# A minibinder against an ankyrin repeat surface

A phenylalanine sits in a loop of the target, a set of three ankyrin repeats from Mariniblastus fucicola. The helices beside it present isoleucine, leucine and proline, with charged side chains around them. A 91-residue minibinder meets this surface mainly through its first two strands and its second helix.

Target sequence: MLKAGFDPHIPGAEDSTPLDRACFHGFHEIVEILLDRDPDPPLEFKNAFGGTPLSCCIWGSIHSWMKTDLKSDHKRCAELLISAGSHFEEAWIPTVNPEMDAILKAHLTQ

Starting binder sequence: SNYNLEIEIYPDPDDPDKYILRATVNAYTKSAPSKKGREEAYKLFEKRGFVVEDGKVYPSAELLGDDEDLTDEDLLYGLDLIEEVIQELNQ

Here is the predicted structure of the unmutated complex.
């Protein structure tokens, strides 16, 4: 029997999850809500582009069409995702965003 | 029937203190779309106080209380209710 509320692959367009979309647009309050609600969030689910929530956050920090200074904080989203256990590698650096590079580098020294 | 939801959550463009919560219900029988399964899901969502419109379900203002201030708590409540409906559908 499937647990309907915990399907980590509840996809939308392009196999994106609500977490992916919130991360892409930097909606850190929504990211925090989704992570706090789900004991096993889909941190490593790959969308149609092969992206995870963390990689969507990095890409969206430059490319998001819905980001605003009021509602978006991609740095905060990245910190939330890394704290929740998102995978990343030194090879991802340099990313499209030097501020994201700095965050990733800070967590590589653990 | 197998069910999944395409859940949409984003800030209300007309009110930055509010959220939009909507879902598209997909129902399948052995990987094929099931119109009957989808209609059953819609009935259960409506019974639980959701509005079904244009193939999407979303919480009614009555379900969330006063809709003037849709806070984090309203979003969480709406998500919990969606989860309950899906659990009933999959029993």
């Amino acid at each position: 029997m499937l647990k309907a509320g915990f399907d980590p692959h509840i996809p939308g367009a392009e196999d994106s999850t609500p977490l992916d979309r919130a991360c892409f647009h930097g909606f850190h309050e929504i990211v925090e809500i989704l992570l706090d609600r789900d004991p096993d969030p889909p941190l490593e689910f790959k969308n149609a582009f092969g992206g995870t929530p963390l990689s969507c956050c990095i890409w969206g920090s430059i490319h998001s069409w819905m980001k605003t200074d009021l509602k978006s904080d991609h740095k905060r989203c990245a910190e939330l995702l890394i704290s929740a256990g998102s995978h990343f590698e030194e090879a991802w650096i340099p990313t499209v965003n030097p501020e994201m590079d700095a965050i990733l580098k800070a967590h590589l020294t653990q | 029937s197998n069910y999944n939801l395409e859940i949409e959550i984003y800030p209300d463009p007309d009110d930055p203190d509010k959220y939009i919560l909507r879902a598209t219900v997909n129902a399948y029988t052995k990987s094929a779309p099931s119109k009957k399964g989808r209609e059953e899901a819609y009935k259960l969502f409506e019974k639980r106080g959701f509005v079904v419109e244009d193939g999407k379900v979303y919480p009614s203002a009555e379900l969330l209380g006063d809709d003037e201030d849709l806070t984090d708590e309203d979003l969480l409540y709406g998500l919990d209710l969606i989860e309950e409906v899906i659990q009933e559908l999959n029993q």

Every complex described here is a computer model, and every binding outcome is a prediction drawn from such models, with nothing measured.

At the start, binder P11 rests against that phenylalanine, F27, while binder I9 and Y19 lie against target I30. On helix 2, the binder's L75 and L76 cover target I33, and its D80 and E83 form salt bridges with target R37. Each step edits the working design, the best so far, and is compared with it.

## Around the target's arginines

The first step combines E6D on strand 1 with Y77E on helix 2, and computed binding goes up. Binder E6 lay against target G12, whereas the shorter aspartate forms a salt bridge with target R21. Position 77 has no steady contact before or after. The new charge pair is a plausible cause, though the edits are not tested apart. Both enter the working design.

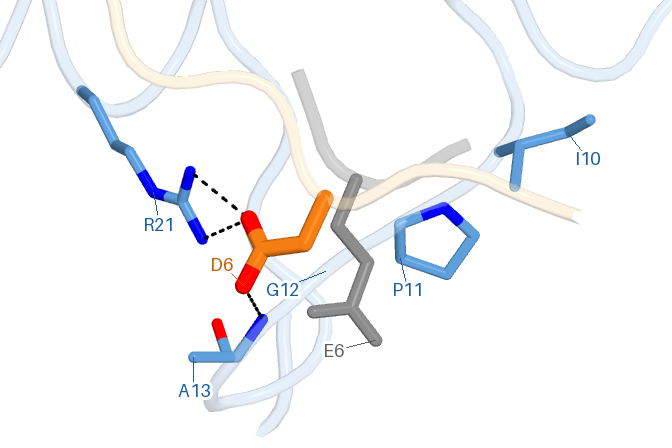
E6D near target G12, A13 and R21, with the old side chain gray, the new one orange and target residues blue. Here and below, any dashes link polar atoms that lie close in one sampled model; only those that persist from model to model count as bonds in the text.

With D80Y and E83I on helix 2, computed binding goes down. Both acidic residues paired with target R37, and neither tyrosine nor isoleucine can offer it a countercharge. The model finds no reliable placement for this variant, so the lost salt bridges are an inferred cause.

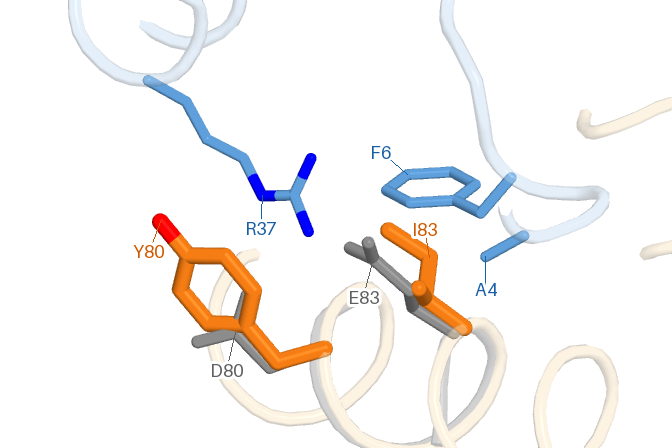
D80Y and E83I near target F6 and R37, with the variant laid onto the earlier pose.

L79Q, on the same helix, makes the binder far less likely to bind, by the model. The leucine lay against target R37, whose side chain has a hydrocarbon stem beneath its charged tip. No dependable pose emerges with glutamine, suggesting that this spot needs a nonpolar surface.

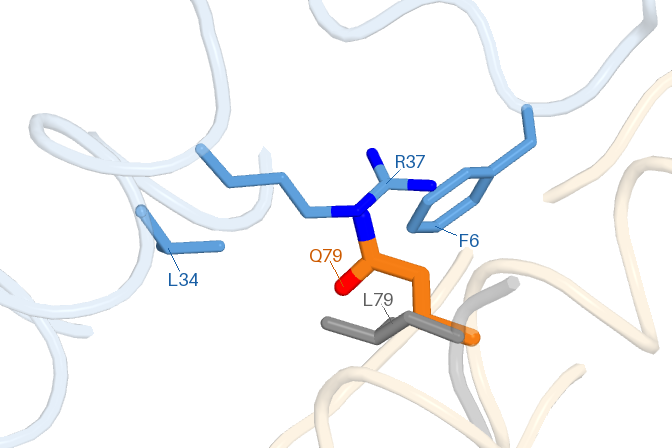
L79Q among target F6, L34 and R37, with the variant overlaid on the earlier pose.

## Along the first strand

E8K and I9V together lower computed binding and leave the pose uncertain. Binder E8 only grazed target R21, but lysine would put a positive charge near that arginine. Binder I9 contacted target I30, and valine has one carbon fewer to reach it with. Either edit could be responsible.

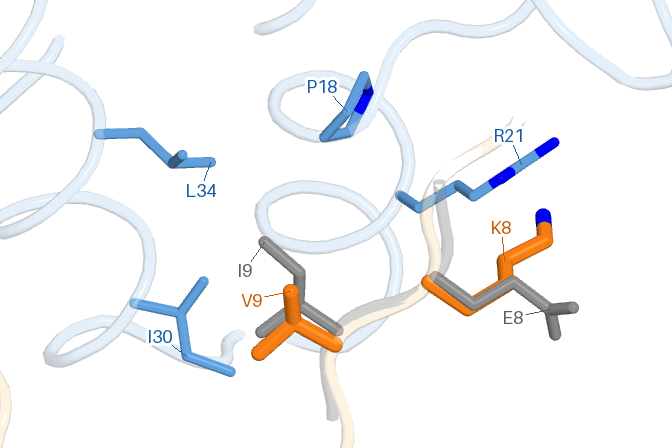
E8K and I9V with target P18, R21, I30 and L34, the variant superposed on the earlier pose.

The next step pairs D6E with P11V, and computed binding falls sharply. Binder D6 held the salt bridge to target R21, while the ring of P11 nestled against target F27, I30 and K71. The variant has no well-defined placement. Since glutamate simply restores the starting residue, suspicion falls on losing the proline, which both fills space and restrains the backbone.

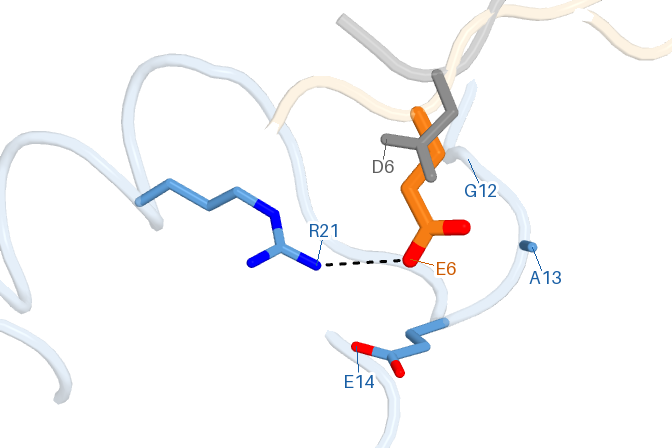
D6E near target G12, A13, E14 and R21.

P11E with E83I also leaves the binder much less likely to bind, by the model, and without a trustworthy pose. Glutamate would bring a charge to the largely nonpolar site beside target F27 and I30. On helix 2, isoleucine gives up the bridge from E83 to target R37. Their separate costs are unknown.

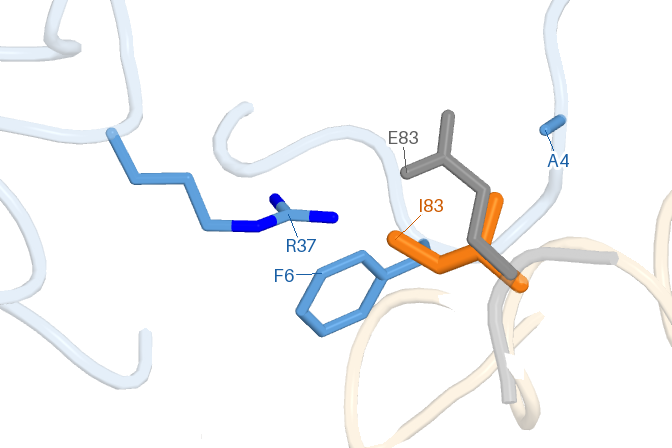
E83I near target A4, F6 and R37, with the variant laid onto the earlier pose.

Computed binding goes down under L5E and I7V. Binder L5 only brushed target G5 and I10, while I7 lay against target P18 and hydrogen-bonded through its backbone to R21. Valine keeps that backbone but offers less surface, and glutamate replaces a hydrophobic side chain with a charge. The pose is too uncertain to show which matters.

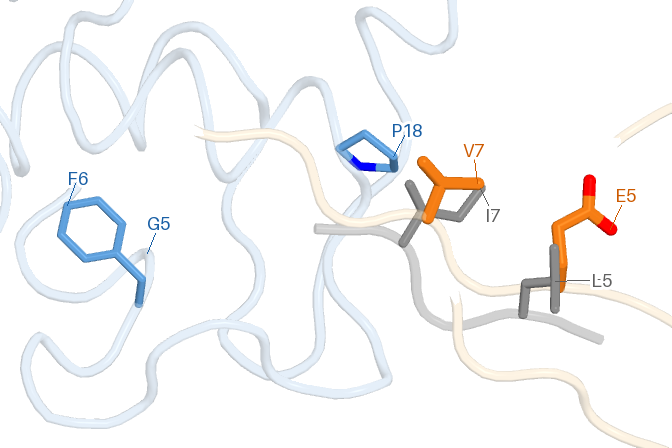
L5E and I7V near target G5, F6 and P18.

I7Y on its own raises computed binding greatly. The tyrosine keeps the contact with target P18 and extends to T17, although the backbone hydrogen bond to R21 drops out. Aromatic rings often sit well against proline, which may explain the gain.

The whole binder also shifts. Its L79 moves from target R37 to P18, its L75 leaves target I33, and its E83 loses the bridge to R37. The benefit may therefore belong partly to the new pose. Y7 joins the working design.

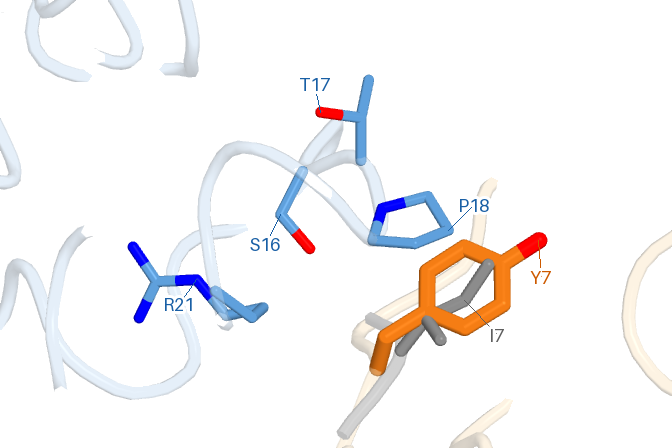
I7Y with target S16, T17, P18 and R21, the old binder laid onto the new pose.

After L5A, computed binding drops steeply and the model cannot place the binder with confidence. The leucine made only glancing contact with target E14, D15 and S16, too little to explain the result. It may instead support the binder's own fold.

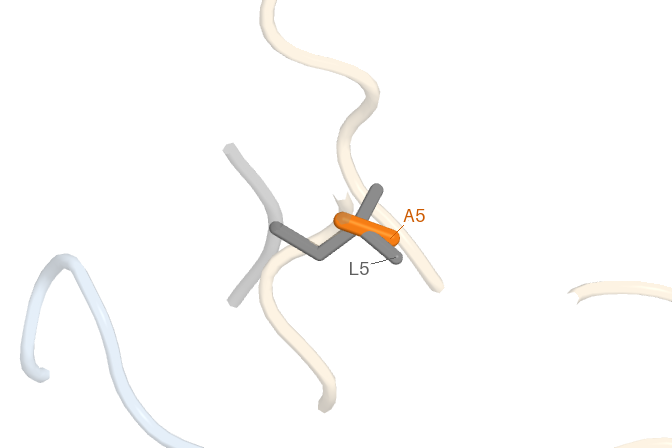
L5A, with no target residue close enough to be drawn.

## Helix 2 and the surface it faces

L76K makes the binder less likely to bind, by the model. Binder L76 lay against target I33 and R37. Lysine keeps only I33, perhaps because its positive tip is unwelcome near the arginine. The pose shifts: binder Y7 regains its hydrogen bond to target R21, Y19 gains one to E29, and L79 returns to R37. However, Y7 loses target T17, and binder Y19 and D72 lose I33.

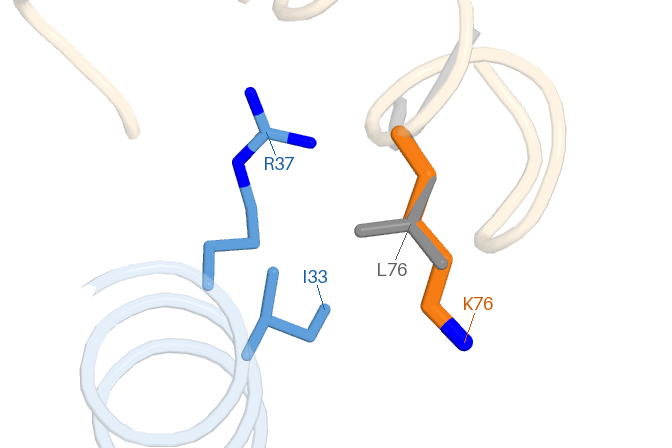
L76K beside target I33 and R37, with the old binder laid onto the new pose.

With L76F at the same position, computed binding goes far down, and no settled pose is found. Phenylalanine is hydrophobic like leucine, so the likely difficulty is shape. A broad, rigid ring may not fit against target I33 and R37 where a branched chain does.

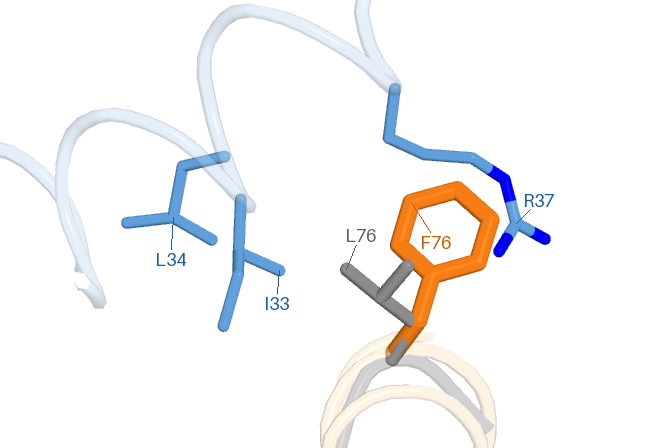
L76F among target I33, L34 and R37, with the variant overlaid on the earlier pose.

D74Q and E83S, both on helix 2, raise computed binding. Neither position has a steady target contact before or after, since E83 lost its bridge when the pose shifted. Together they remove two negative charges, but the contacts do not explain the gain. Both edits are carried forward.

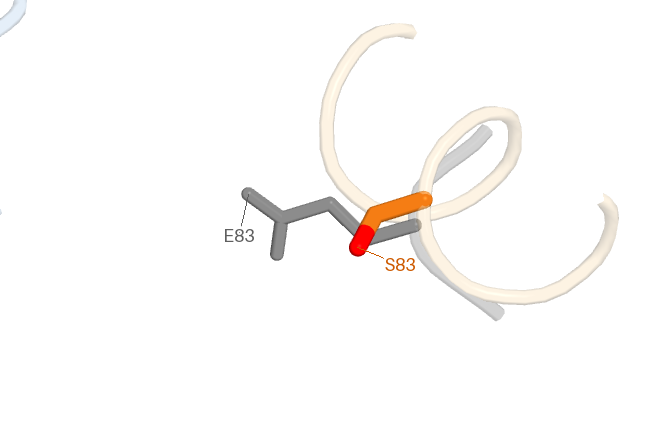
E83S, with no target residue near enough to appear.

Combining N4D on strand 1 with L79F on helix 2 sends computed binding sharply down and leaves the placement unresolved. Binder N4 touched target A13, and aspartate would add a negative charge near the acidic E14 and D15 of that loop. Binder L79 rested on target P18, where phenylalanine may be too bulky. The blame cannot be divided.

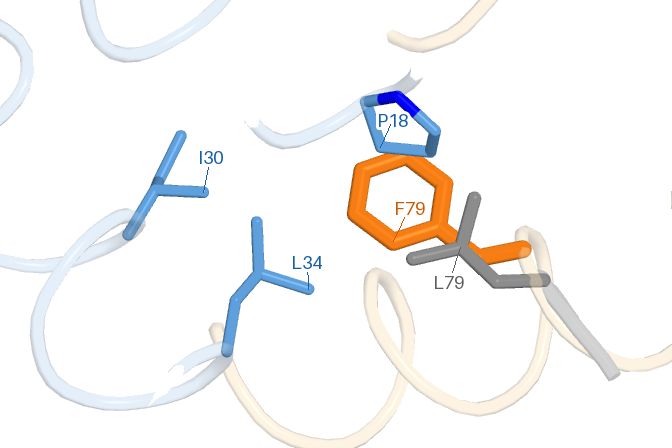
L79F near target P18, I30 and L34.

L75Q makes the binder more likely to bind, by the model. The leucine only skimmed target I30, and glutamine has no steady contact, but the pose shifts again. Binder Y7 recovers its backbone hydrogen bond to target R21, and I9 gains target A22 and F27. Meanwhile binder Y10 leaves F27, and Y19 and D72 leave target I33. The benefit seems indirect, perhaps from better seating of strand 1. Q75 stays in the working design.

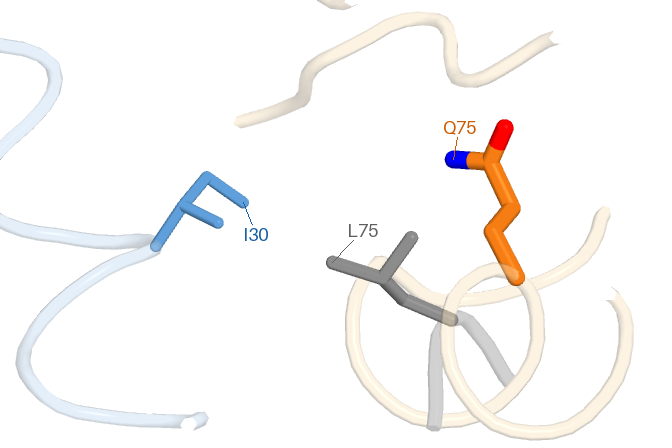
L75Q beside target I30.

## The strands and helix around target I30

I9K on strand 1 with Y28L on strand 2 brings a large fall in computed binding, with no credible pose. Binder I9 was enclosed by target P18, R21, A22, F27 and I30, whereas Y28 had no steady contact. Burying a lysine beside an arginine is the likelier problem, although an effect of Y28L on the fold cannot be excluded.

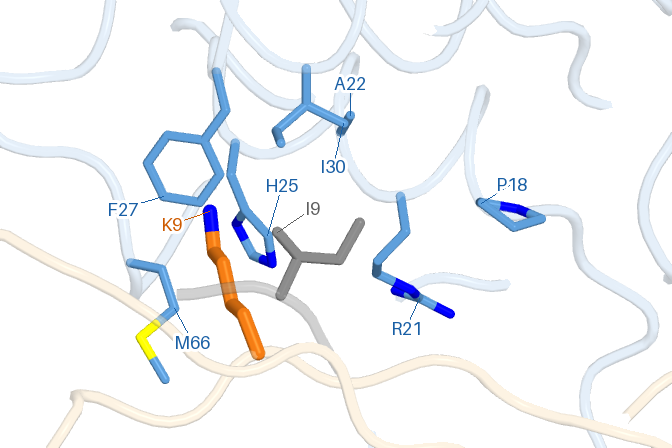
I9K among target P18, R21, A22, F27 and I30, with the variant laid onto the earlier pose.

D6E with L76I leaves computed binding about the same. Binder D6 by now only grazes target R21, and glutamate grazes A13 instead. At position 76, isoleucine keeps target I33 and L34 and trades I30 for R37, while binder Y7 loses its hydrogen bond to R21. An aliphatic side chain of leucine's size appears acceptable here, unless the edits offset each other. Neither is kept.

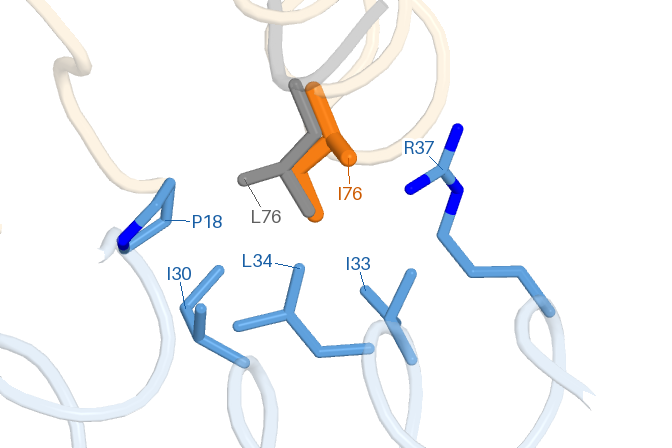
L76I with target P18, I30, I33, L34 and R37.

Under P11V and Y19V, the binder is far less likely to bind, by the model. Valine at 11 keeps target F27 but loses K71. On strand 2, valine at 19 keeps F27 and K71 but loses target I30 and E29, including the hydrogen bond to E29.

Elsewhere, binder P16 loses its backbone hydrogen bond to K71, L79 leaves target P18, and D72 comes close to the like-charged E29. The two edits appear to loosen a shared network, though their individual shares are unknown.

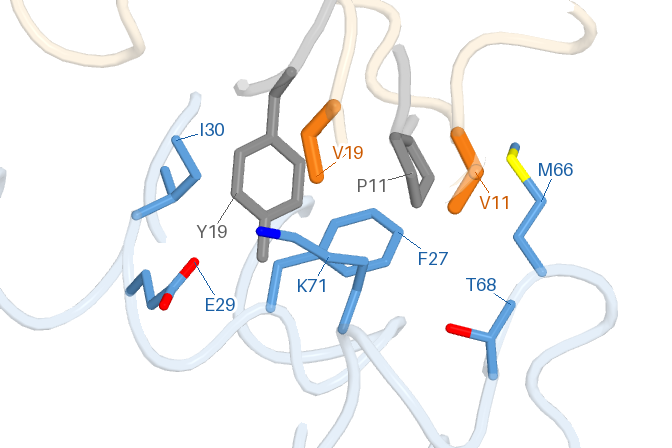
P11V and Y19V near target F27, E29, I30, M66 and K71.

Computed binding declines with L5M on strand 1 and L21A on strand 2. Position 5 exchanges a slight touch on target E14 for one on S16, and position 21 loses its faint contact with target I30. Binder I9 also loses target A22 and F27, which suggests that one or both leucines help hold it in place.

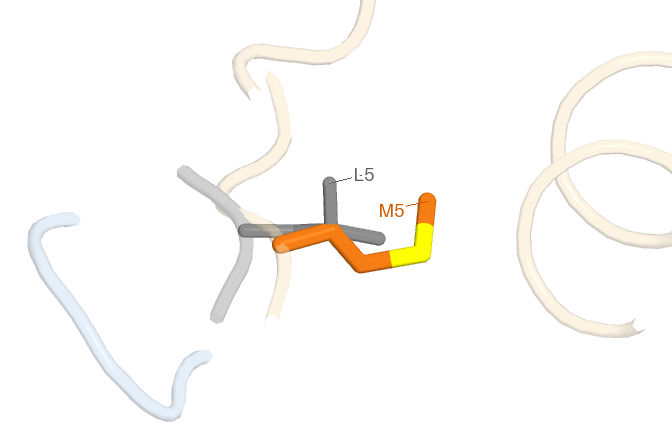
L5M, with no target residue within drawing range.

L76Y drives computed binding far down and yields no reliable pose. The leucine lay against target I30, I33 and L34. As with phenylalanine, a ring probably crowds this surface, and tyrosine adds a hydroxyl that may lack a partner.

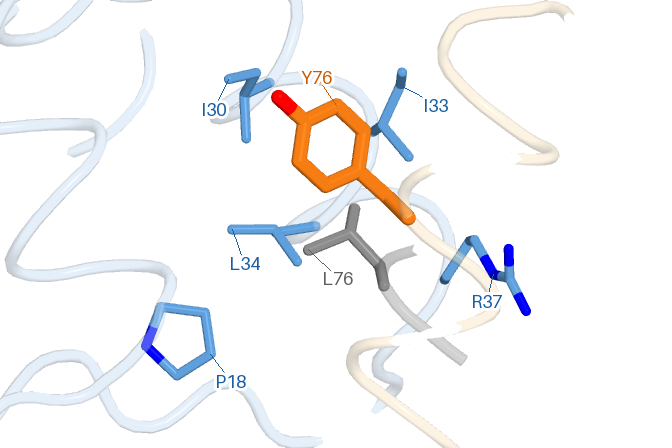
L76Y with target P18, I30, I33, L34 and R37.

## The assembled interface

The best design overall is the one produced by L75Q. It carries E6D, I7Y, D74Q, L75Q, Y77E and E83S. Its computed binding is far above that of the start, and the model is confident of its interface.

Final binder sequence: SNYNLDYEIYPDPDDPDKYILRATVNAYTKSAPSKKGREEAYKLFEKRGFVVEDGKVYPSAELLGDDEDLTDEQQLEGLDLISEVIQELNQ

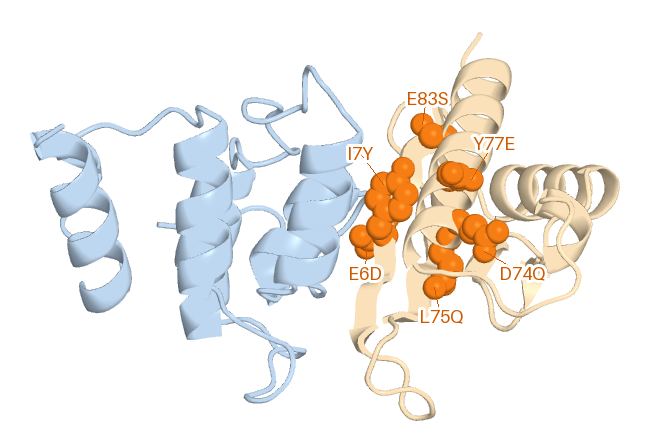
The final complex, with the target pale blue, the binder pale orange and side chains that differ from the start as orange spheres.

## What this target wants

The predictions favor a closely fitted nonpolar center over target P18, F27, I30, I33 and L34. On strand 1, they favor tyrosine at binder position 7, lying along target S16, T17 and P18, and isoleucine at 9, between target P18 and F27. On helix 2, they favor leucine at 79 and leucine, or possibly isoleucine, at 76. Binder P11 and Y19 seem worth keeping against target F27 and K71, though neither is tested alone.

Around that center, the modeled interface pairs binder D80 with target R37 and Y19 with target E29. Backbone hydrogen bonds link binder Y7 to target R21 and P16 to K71. Glutamine is favored at 75, and leucine at 5, despite their limited contact with the target.

The predictions argue against aromatic rings or lysine at 76, glutamine at 79 and alanine at 5. With less certainty, because the edits come in pairs, they also discourage charges at 9 and 11, a ring at 79, valines at 11 and 19, and removing the acidic side chain at 80.